Student: The target is dog interleukin-1 alpha: SVAYNFHNNEKYNYIRIIKSQFILNDNLNQSIVRQTGGNYLMTAALQNLDDAVKFDMGAYTSEDSKLPVTLRISKTRLFVSAQNEDEPVLLKEMPETPKTIRDETNLLFFWERHGSKHYFKSVAQPKLFIATQERKLVHMARGQPSITDFRLLETQP

The starting binder is a nanobody: QLQLVESGGGLVQAGGSMRLSCAASRNIKYFIMGWHRQAPGKQRELVAKIDGTITDYADSVKGRFTISRDNTKNTVYLQMNSLKVEDTAVYYCAAESELSGRDYWGQGTQVTVSS

The predicted pose of the binder on its target:
């Protein structure tokens, strides 16, 4: 892909975790689960939300009014990493939460909210969003036929 | 974006063979790949598809055509043997995303079978 044609000189500095241990459900009420033994995420219709992946959202500074965030699996060092269109997101292990991101912008998503709907737009490739489909790997897509709107469900610690 | 470029078409005598190639611009691992064809005045029809290692063929070409893929070259092939005049058509490479369901199409390559 050539979606990222120019080196991005913008520097993203870590601020803090702004949400912790939350669940993402798509508009088919599927939750995100981790594929056993792999670096991939899938969707599943769960009867018990304790089985859903919980995320921590880390906020970063930006030179504009957008809010770049990381999505890390709670209590791990695994971060959701954007990939090309029609490719699954990957879980990338980092030694620690990056304090500054300049080149590895695949870890950053602009968190956009429209009413109760939440979207995660890739900073590296801004036409792409974190997306789901029924019982498929979580992947990157522009929109339909993939589902890009999520509900954010906070859990009790 | 996934781009698909067909090659290998042309003129061939009936009974002959021809191999079409479809070069993809990216990894095709998450795609169902296929060949369609459209003869003059007819609707476009599926000829062959490949989903991983599983292949499927239109009845009119079964036993004569073989679809295959080369993972190292991101290329899909259609080997066409025992060609008939009725195989004359524009052949299109197609890809369907297994994750999104989105379709991608090539521009097509002409195959003409002469008697």
């Amino acid at each position: 892909s050539v979606a990222y044609n120019f080196h991005n000189n913008e520097k993203y500095n870590y601020i803090r975790i702004i949400k912790s241990q939350f669940i993402l459900n798509d508009n088919l009420n599927q939750s995100i689960v981790r594929q056993t033994g792999g670096n991939y995420l899938m969707t599943a219709a769960l009867q018990n939300l304790d089985d859903a992946v919980k995320f921590d959202m880390g906020a970063y500074t930006s030179e504009d009014s957008k809010l770049p965030v990381t999505l890390r699996i709670s209590k791990t060092r695994l971060f959701v990493s954007a990939q090309n269109e029609d490719e699954p997101v990957l879980l990338k292990e980092m030694p620690e939460t990056p304090k500054t991101i300049r080149d590895e912008t695949n870890l950053l998503f602009f968190w956009e909210r429209h009413g109760s709907k939440h979207y995660f737009k890739s900073v590296a490739q801004p036409k792409l969003f974190i997306a789901t489909q029924e019982r498929k790997l979580v992947h990157m897509a522009r929109g339909q036929p993939s589902i890009t709107d999520f509900r954010l469900l906070e859990t009790q610690p | 974006q996934l781009q698909l470029v067909e090659s290998g078409g042309g003129l061939v005598q009936a009974g002959g063979s021809m191999r079409l190639s479809c070069a993809a611009s990216r990894n095709i691992k998450y795609f169902i790949m296929g060949w369609h064809r459209q003869a003059p005045g007819k609707q476009r029809e599926l000829v062959a598809k490949i989903d991983g290692t599983i292949t499927d063929y239109a009845d009119s070409v079964k036993g004569r055509f073989t679809i295959s893929r080369d993972n190292t070259k991101n290329t899909v092939y259609l080997q066409m043997n025992s060609l008939k005049v009725e195989d004359t058509a524009v052949y299109y490479c197609a890809a369907e995303s297994e994750l999104s369901g989105r379709d991608y199409w090539g521009q097509g390559t002409q195959v003409t079978v002469s008697s």

How does it sit?

Tutor: Numbering each chain sequentially, CDR1 and CDR3 meet an acidic target loop. Binder S97, S100 and Y104 hydrogen-bond to target D86, while binder R26 and R102 form salt bridges with target E87 and E85, respectively. Binder Y30, F31 and L99 add packing. All structures and outcomes here come from computation, not measurement.

Student: Binder Y30 rests on target P88, and binder E98 hydrogen-bonds through its backbone to target K136. How would you categorise Y30W with E98M: affinity-enhancing, reducing or neutral?

Tutor: Affinity-enhancing, by prediction, so this mutant becomes the parent. W30 covers target Y40, P88 and L137, M98 keeps the backbone bond, and binder R26 gains contact with target N84. The larger ring plausibly buries more hydrophobic surface, though either mutation could contribute.

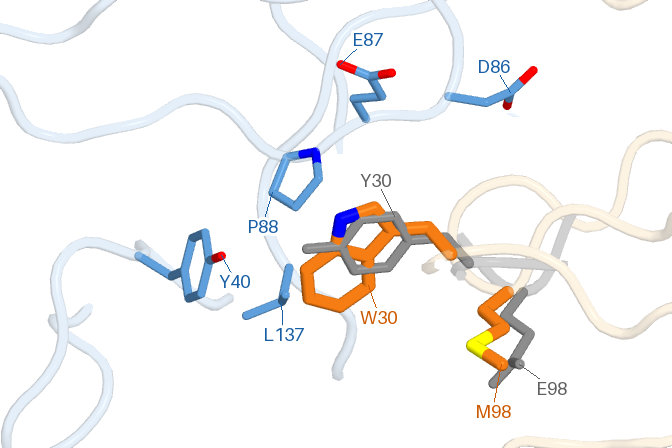
Y30W and E98M near target Y40, P88 and L137, with old side chains gray, new ones orange and target residues blue. The close-ups each come from a single predicted structure, whose polar contacts are dashed; the text counts only contacts that most of the models share.

Student: Binder F31 lies against target D86. Is F31Y likely to make the binder stickier?

Tutor: Yes, predicted stickier, and it is carried forward. Y31 keeps the packing and adds a hydrogen bond to D86. That apparently outweighs binder R26 losing its salt bridge to target E87 and its bond to the backbone of target E85.

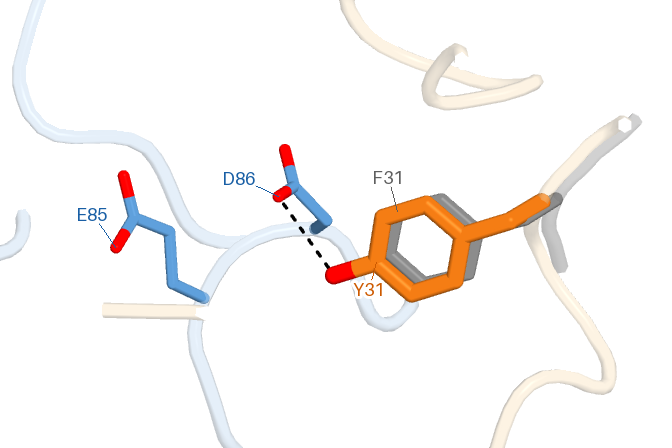
F31Y beside target E85 and D86.

Student: Binder D51 and I54, in CDR2, make no consistent target contact. Does D51K with I54D render the binder less effective?

Tutor: No, it is modelled as more effective, and both mutations join the parent. Neither new residue steadily touches the target, so the contacts don't explain the gain.

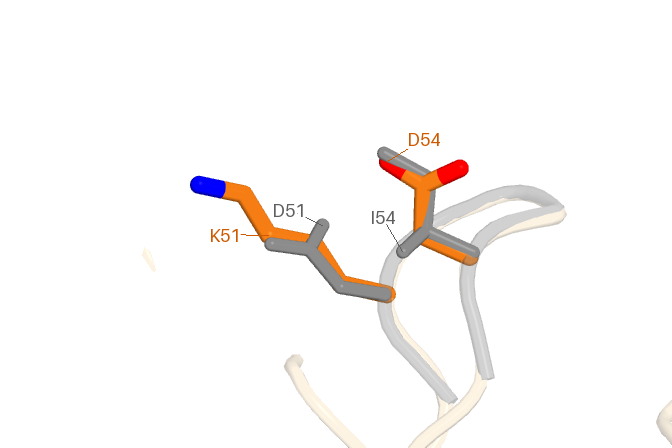
D51K and I54D, with no target residue near enough to draw.

Student: Binder L99 nestles against target E87, P88, L137 and H139, and binder S100 bonds to target D86. In which direction does L99I with S100H push binding?

Tutor: Sharply downward, in the prediction, so the parent stays. No reliable binding arrangement emerges. Isoleucine's earlier branching might spoil the fit, or histidine might crowd D86.

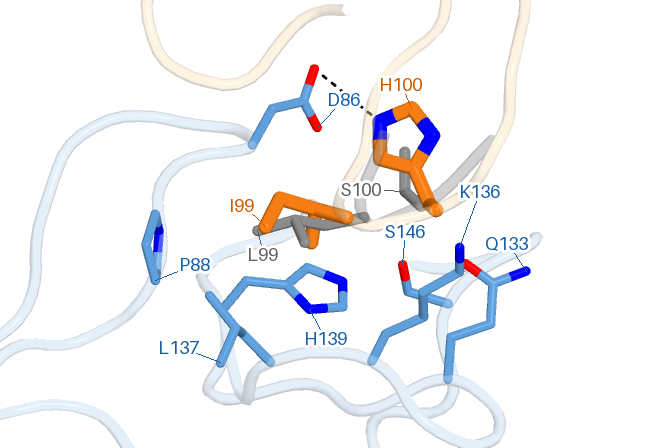
L99I and S100H with target D86, P88, L137 and H139.

Student: Binder W30 covers target Y40, P88 and L137, while binder K51 has no steady partner. Is binding diminished in the W30Y, K51Y mutant?

Tutor: Yes, predicted binding is greatly diminished, and the nanobody cannot be placed with confidence. Shrinking the ring at 30 is a plausible cause, but K51Y may also matter.

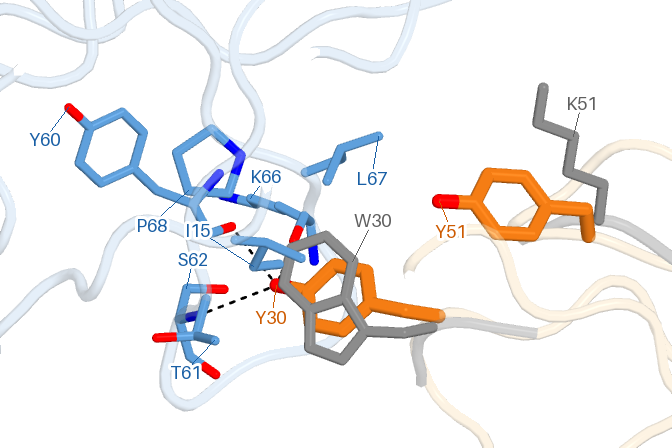
W30Y and K51Y near target Y60, K66 and L67, with the old binder laid onto the new pose.

Student: Binder S97 touches and hydrogen-bonds to target D86. Is S97K affinity-enhancing, reducing or neutral?

Tutor: Strongly affinity-reducing, as computed, with no dependable pose. Lysine's charge complements aspartate, but its long side chain probably cannot fit where serine's small hydroxyl does.

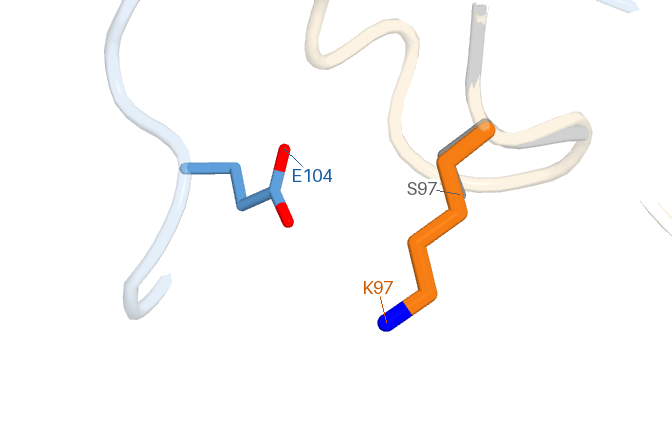
S97K near target E104, with the old binder overlaid on the new pose.

Student: Binder R26 leans on target N84, and binder Y31 bonds to target D86. Is R26K with Y31R likely to make the binder stickier?

Tutor: No, it is expected to be much less sticky. The pose shifts: K26 only grazes target E87, while R31 forms a salt bridge with D86 and bonds to its backbone. Binder E96 and S97 engage target K136, binder M98 switches its backbone bond from K136 to D86, and packing is lost between binder S97 and target D86, and binder L99 and target P88. The new polar contacts seemingly cannot repay the disturbed fit.

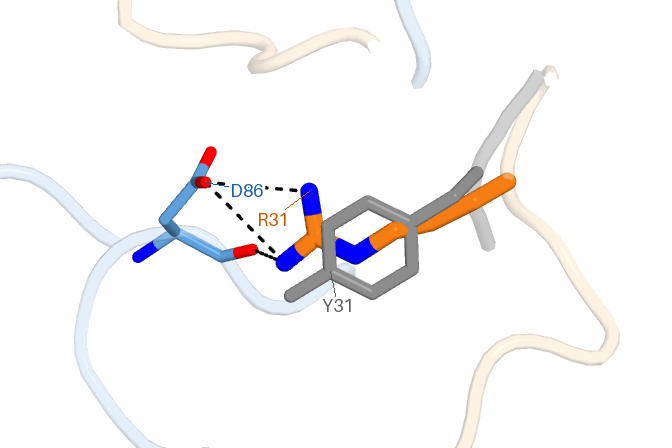
Y31R beside target D86, with the old binder laid onto the new pose.

Student: Binder S100 bonds to target D86, and binder G101 just brushes target P145. Does S100H with G101I make the binder less effective?

Tutor: Yes, far less effective in the model, which finds no convincing placement. Both mutations add bulk, and this stretch of CDR3 may need small residues or glycine's flexibility.

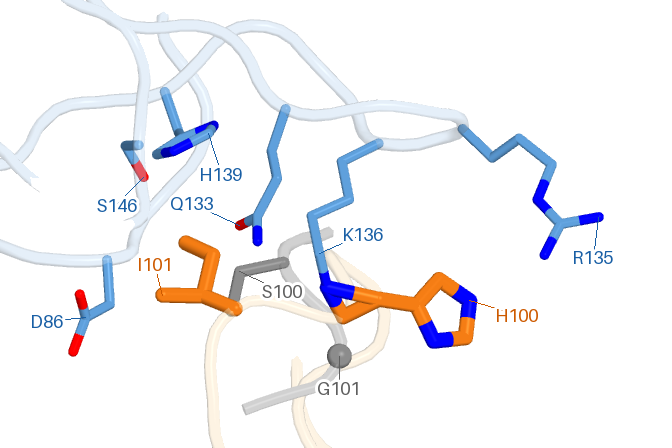
S100H and G101I near target D86, K136 and H139, with the old binder superimposed on the new pose.

Student: Binder Y31 bonds to target D86, while binder D54 has no regular contact. Which way does Y31F with D54S push binding?

Tutor: Downward, by prediction. F31 still touches D86 but loses the hydrogen bond, and S54 remains without a partner. Binder Q1 and R26 gain contacts with target E85, and R26 regains its salt bridge with target E87. The result fits the earlier benefit of the hydroxyl, although D54S may contribute.

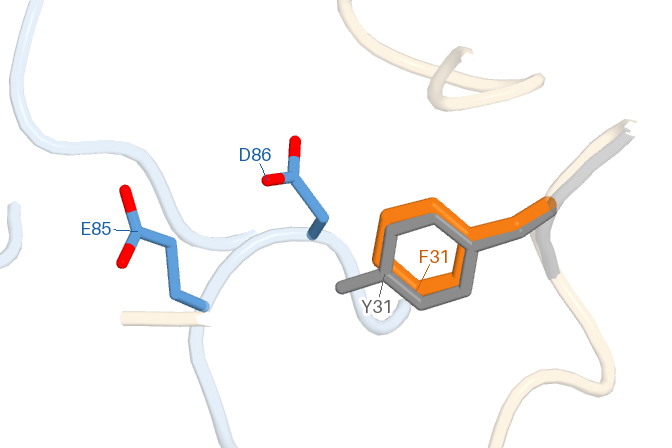
Y31F beside target E85 and D86.

Student: Binder R26 touches target N84. Binder R102 pairs with target E85, rests on P145 and lies near the target's like-charged R142. Is binding diminished with R26K and R102M?

Tutor: Yes, computed binding falls steeply, leaving no trustworthy pose. Losing the E85 salt bridge may cost more than relieving the repulsion saves, but R26K's share is unknown.

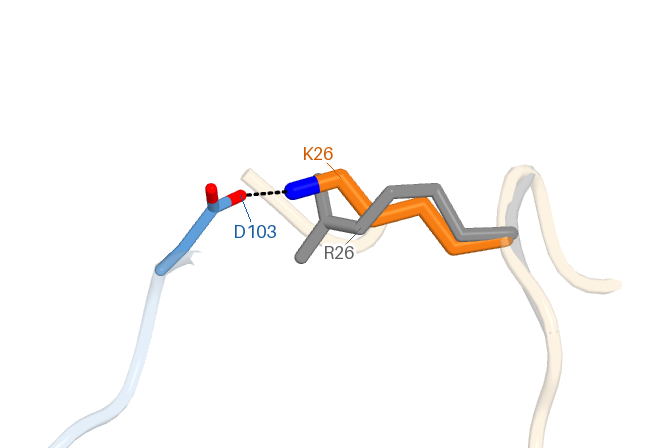
R26K near target D103, with the old binder overlaid on the new pose.

Student: Binder W30 spans target Y40, P88 and L137, and binder Y31 bonds to target D86. How would you categorise W30Y with Y31F?

Tutor: Markedly affinity-reducing, as modelled. Y30 reaches only P88, F31 lacks the hydrogen bond, and binder M98 loses its bond to target K136. Binder Q1 gains contacts with target E85 and R142, and binder R26 with E85, apparently too little to compensate.

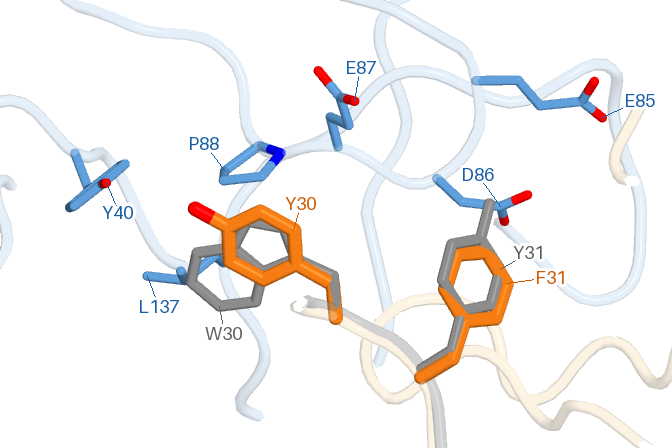
W30Y and Y31F with target Y40, D86, P88 and L137.

Student: Is W30Y alone, changing just the ring over target Y40, P88 and L137, likely to make the binder stickier?

Tutor: No, predicted far less sticky. The nanobody adopts a different pose, with Y30 against target M94, P95, E96 and P98 and hydrogen-bonded to that E96. This isolates position 30: tryptophan's broader ring probably anchors the parent at its site.

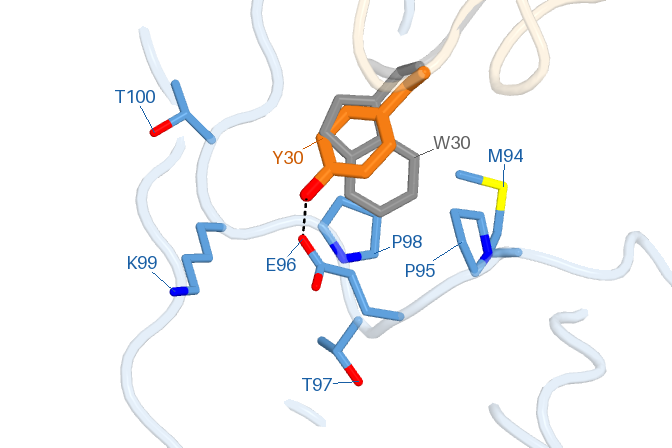
W30Y near target M94, P95, E96 and P98, with the old binder laid onto the new pose.

Student: Binder W30 covers that Y40, P88 and L137 patch on the target, and binder S97 bonds to target D86. Does W30L with S97H render the binder less effective?

Tutor: Yes, much less effective by computation, and its position is uncertain. Leucine may cover too little of the patch, and histidine may be too large beside D86.

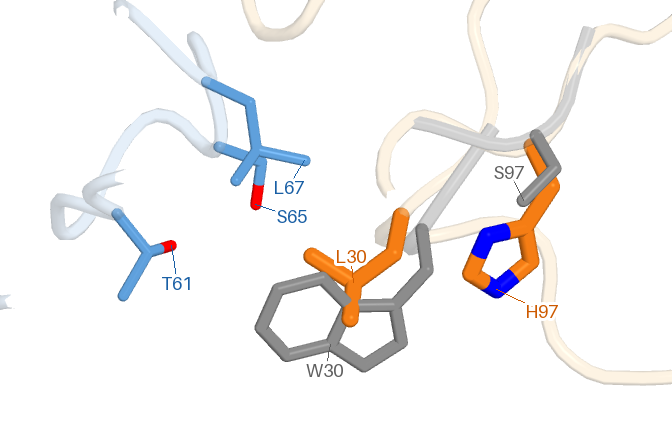
W30L and S97H near target T61, S65 and L67, with the old binder superimposed on the new pose.

Student: Binder M98 has its backbone bond to target K136, and binder R102 its salt bridge to target E85. In which direction does M98Y with R102W push binding?

Tutor: Far downward, in the prediction, with no settled pose. Tryptophan cannot replace the charge pairing, and either aromatic ring might crowd CDR3.

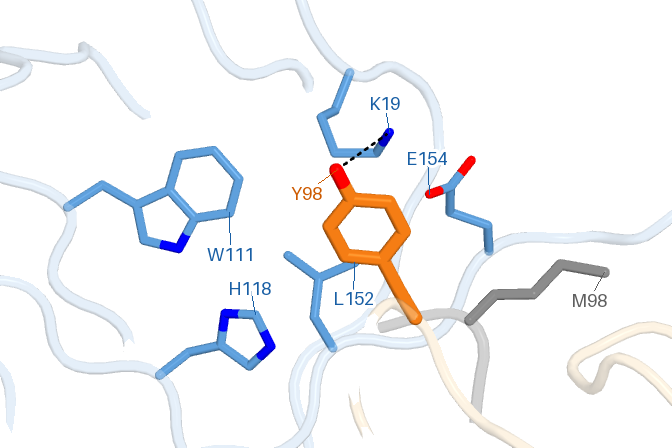
M98Y near target K19, W111 and H118, with the old binder overlaid on the new pose.

Student: Is binding diminished by W30R with M98Y, which changes the ring on the target's hydrophobic patch and the residue bonded to target K136?

Tutor: Yes, severely, as modelled, and no clear arrangement is found. Arginine probably suits that patch poorly, though M98Y could also be responsible.

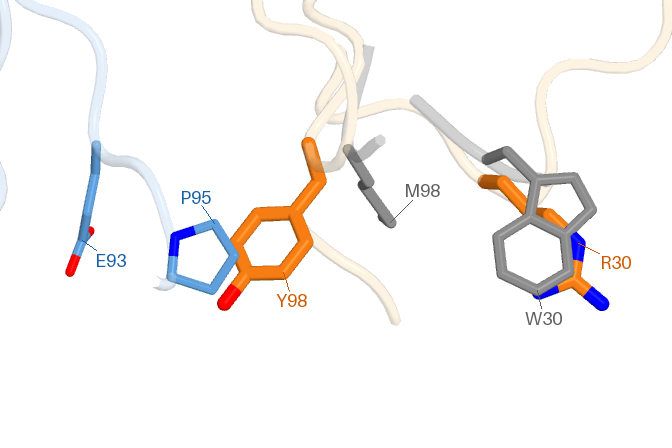
W30R and M98Y near target E93 and P95, with the old binder laid onto the new pose.

Student: Binder Y31 and S100 both hydrogen-bond to target D86. Is Y31R with S100F affinity-enhancing, reducing or neutral?

Tutor: Predicted to be strongly affinity-reducing, without a credible pose. Both hydroxyls disappear and phenylalanine's side chain cannot donate a hydrogen bond, so the network around D86 probably unravels.

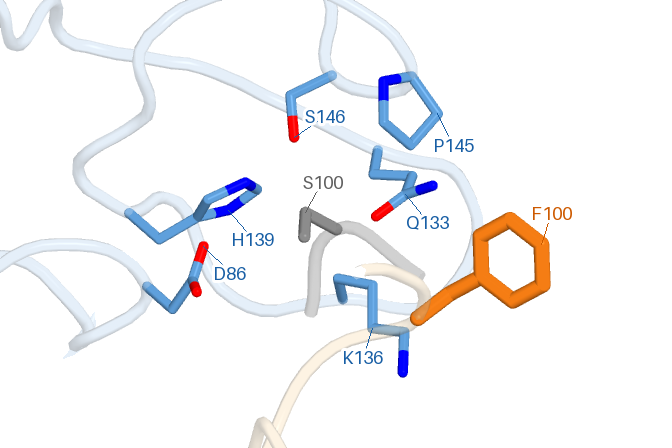
S100F with target D86, K136, H139 and P145.

Student: Binder M98 bonds to target K136 through its backbone. Is M98D likely to make the binder stickier?

Tutor: No, it is expected to be far less sticky, and cannot be reliably placed. A backbone contact doesn't explain this. Charge alone seems insufficient, since the starting glutamate makes the same bond; perhaps the shorter aspartate alters the loop's shape.

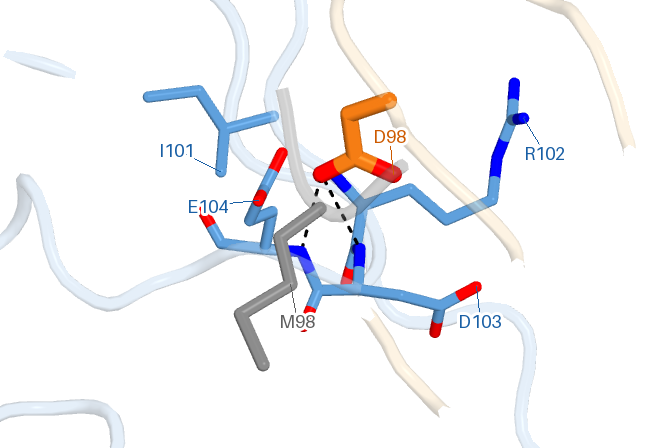
M98D near target I101, R102, D103 and E104, with the old binder superimposed on the new pose.

Student: Which design comes out best overall?

Tutor: The parent carrying Y30W, F31Y, D51K, I54D and E98M: QLQLVESGGGLVQAGGSMRLSCAASRNIKWYIMGWHRQAPGKQRELVAKIKGTDTDYADSVKGRFTISRDNTKNTVYLQMNSLKVEDTAVYYCAAESMLSGRDYWGQGTQVTVSS

Its predicted binding is far better than the starting design's, with moderate confidence in the modelled interface.

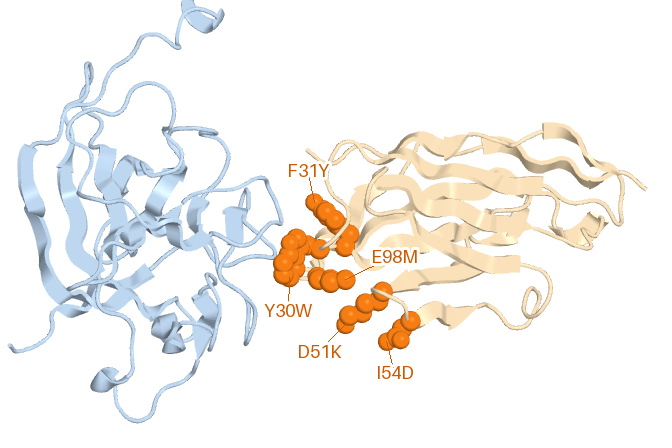
The whole final complex, with the target pale blue, the binder pale orange and side chains that differ from the start as orange spheres.

Student: What does this target want from a binder?

Tutor: The predictions favor hydroxyl groups around target D86, next to broad hydrophobic packing. Binder Y31, S97, S100 and Y104 supply the hydroxyls. Binder W30 covers target Y40, P88 and L137, with binder L99 alongside reaching target H139. Binder R102 offers a positive charge to target E85, and binder M98 holds target K136 through its backbone. Binder K51 and D54 are favored together, for unclear reasons.

Single mutations give the clearest guidance: prefer tryptophan to tyrosine at 30 and tyrosine to phenylalanine at 31, and avoid lysine at 97 and aspartate at 98. Paired mutations also caution against bulk at 100 and 101, aromatics at 98, and replacing binder R26, L99 or R102. Even against this acidic loop, the predictions favor a close fit over extra positive charge beside D86.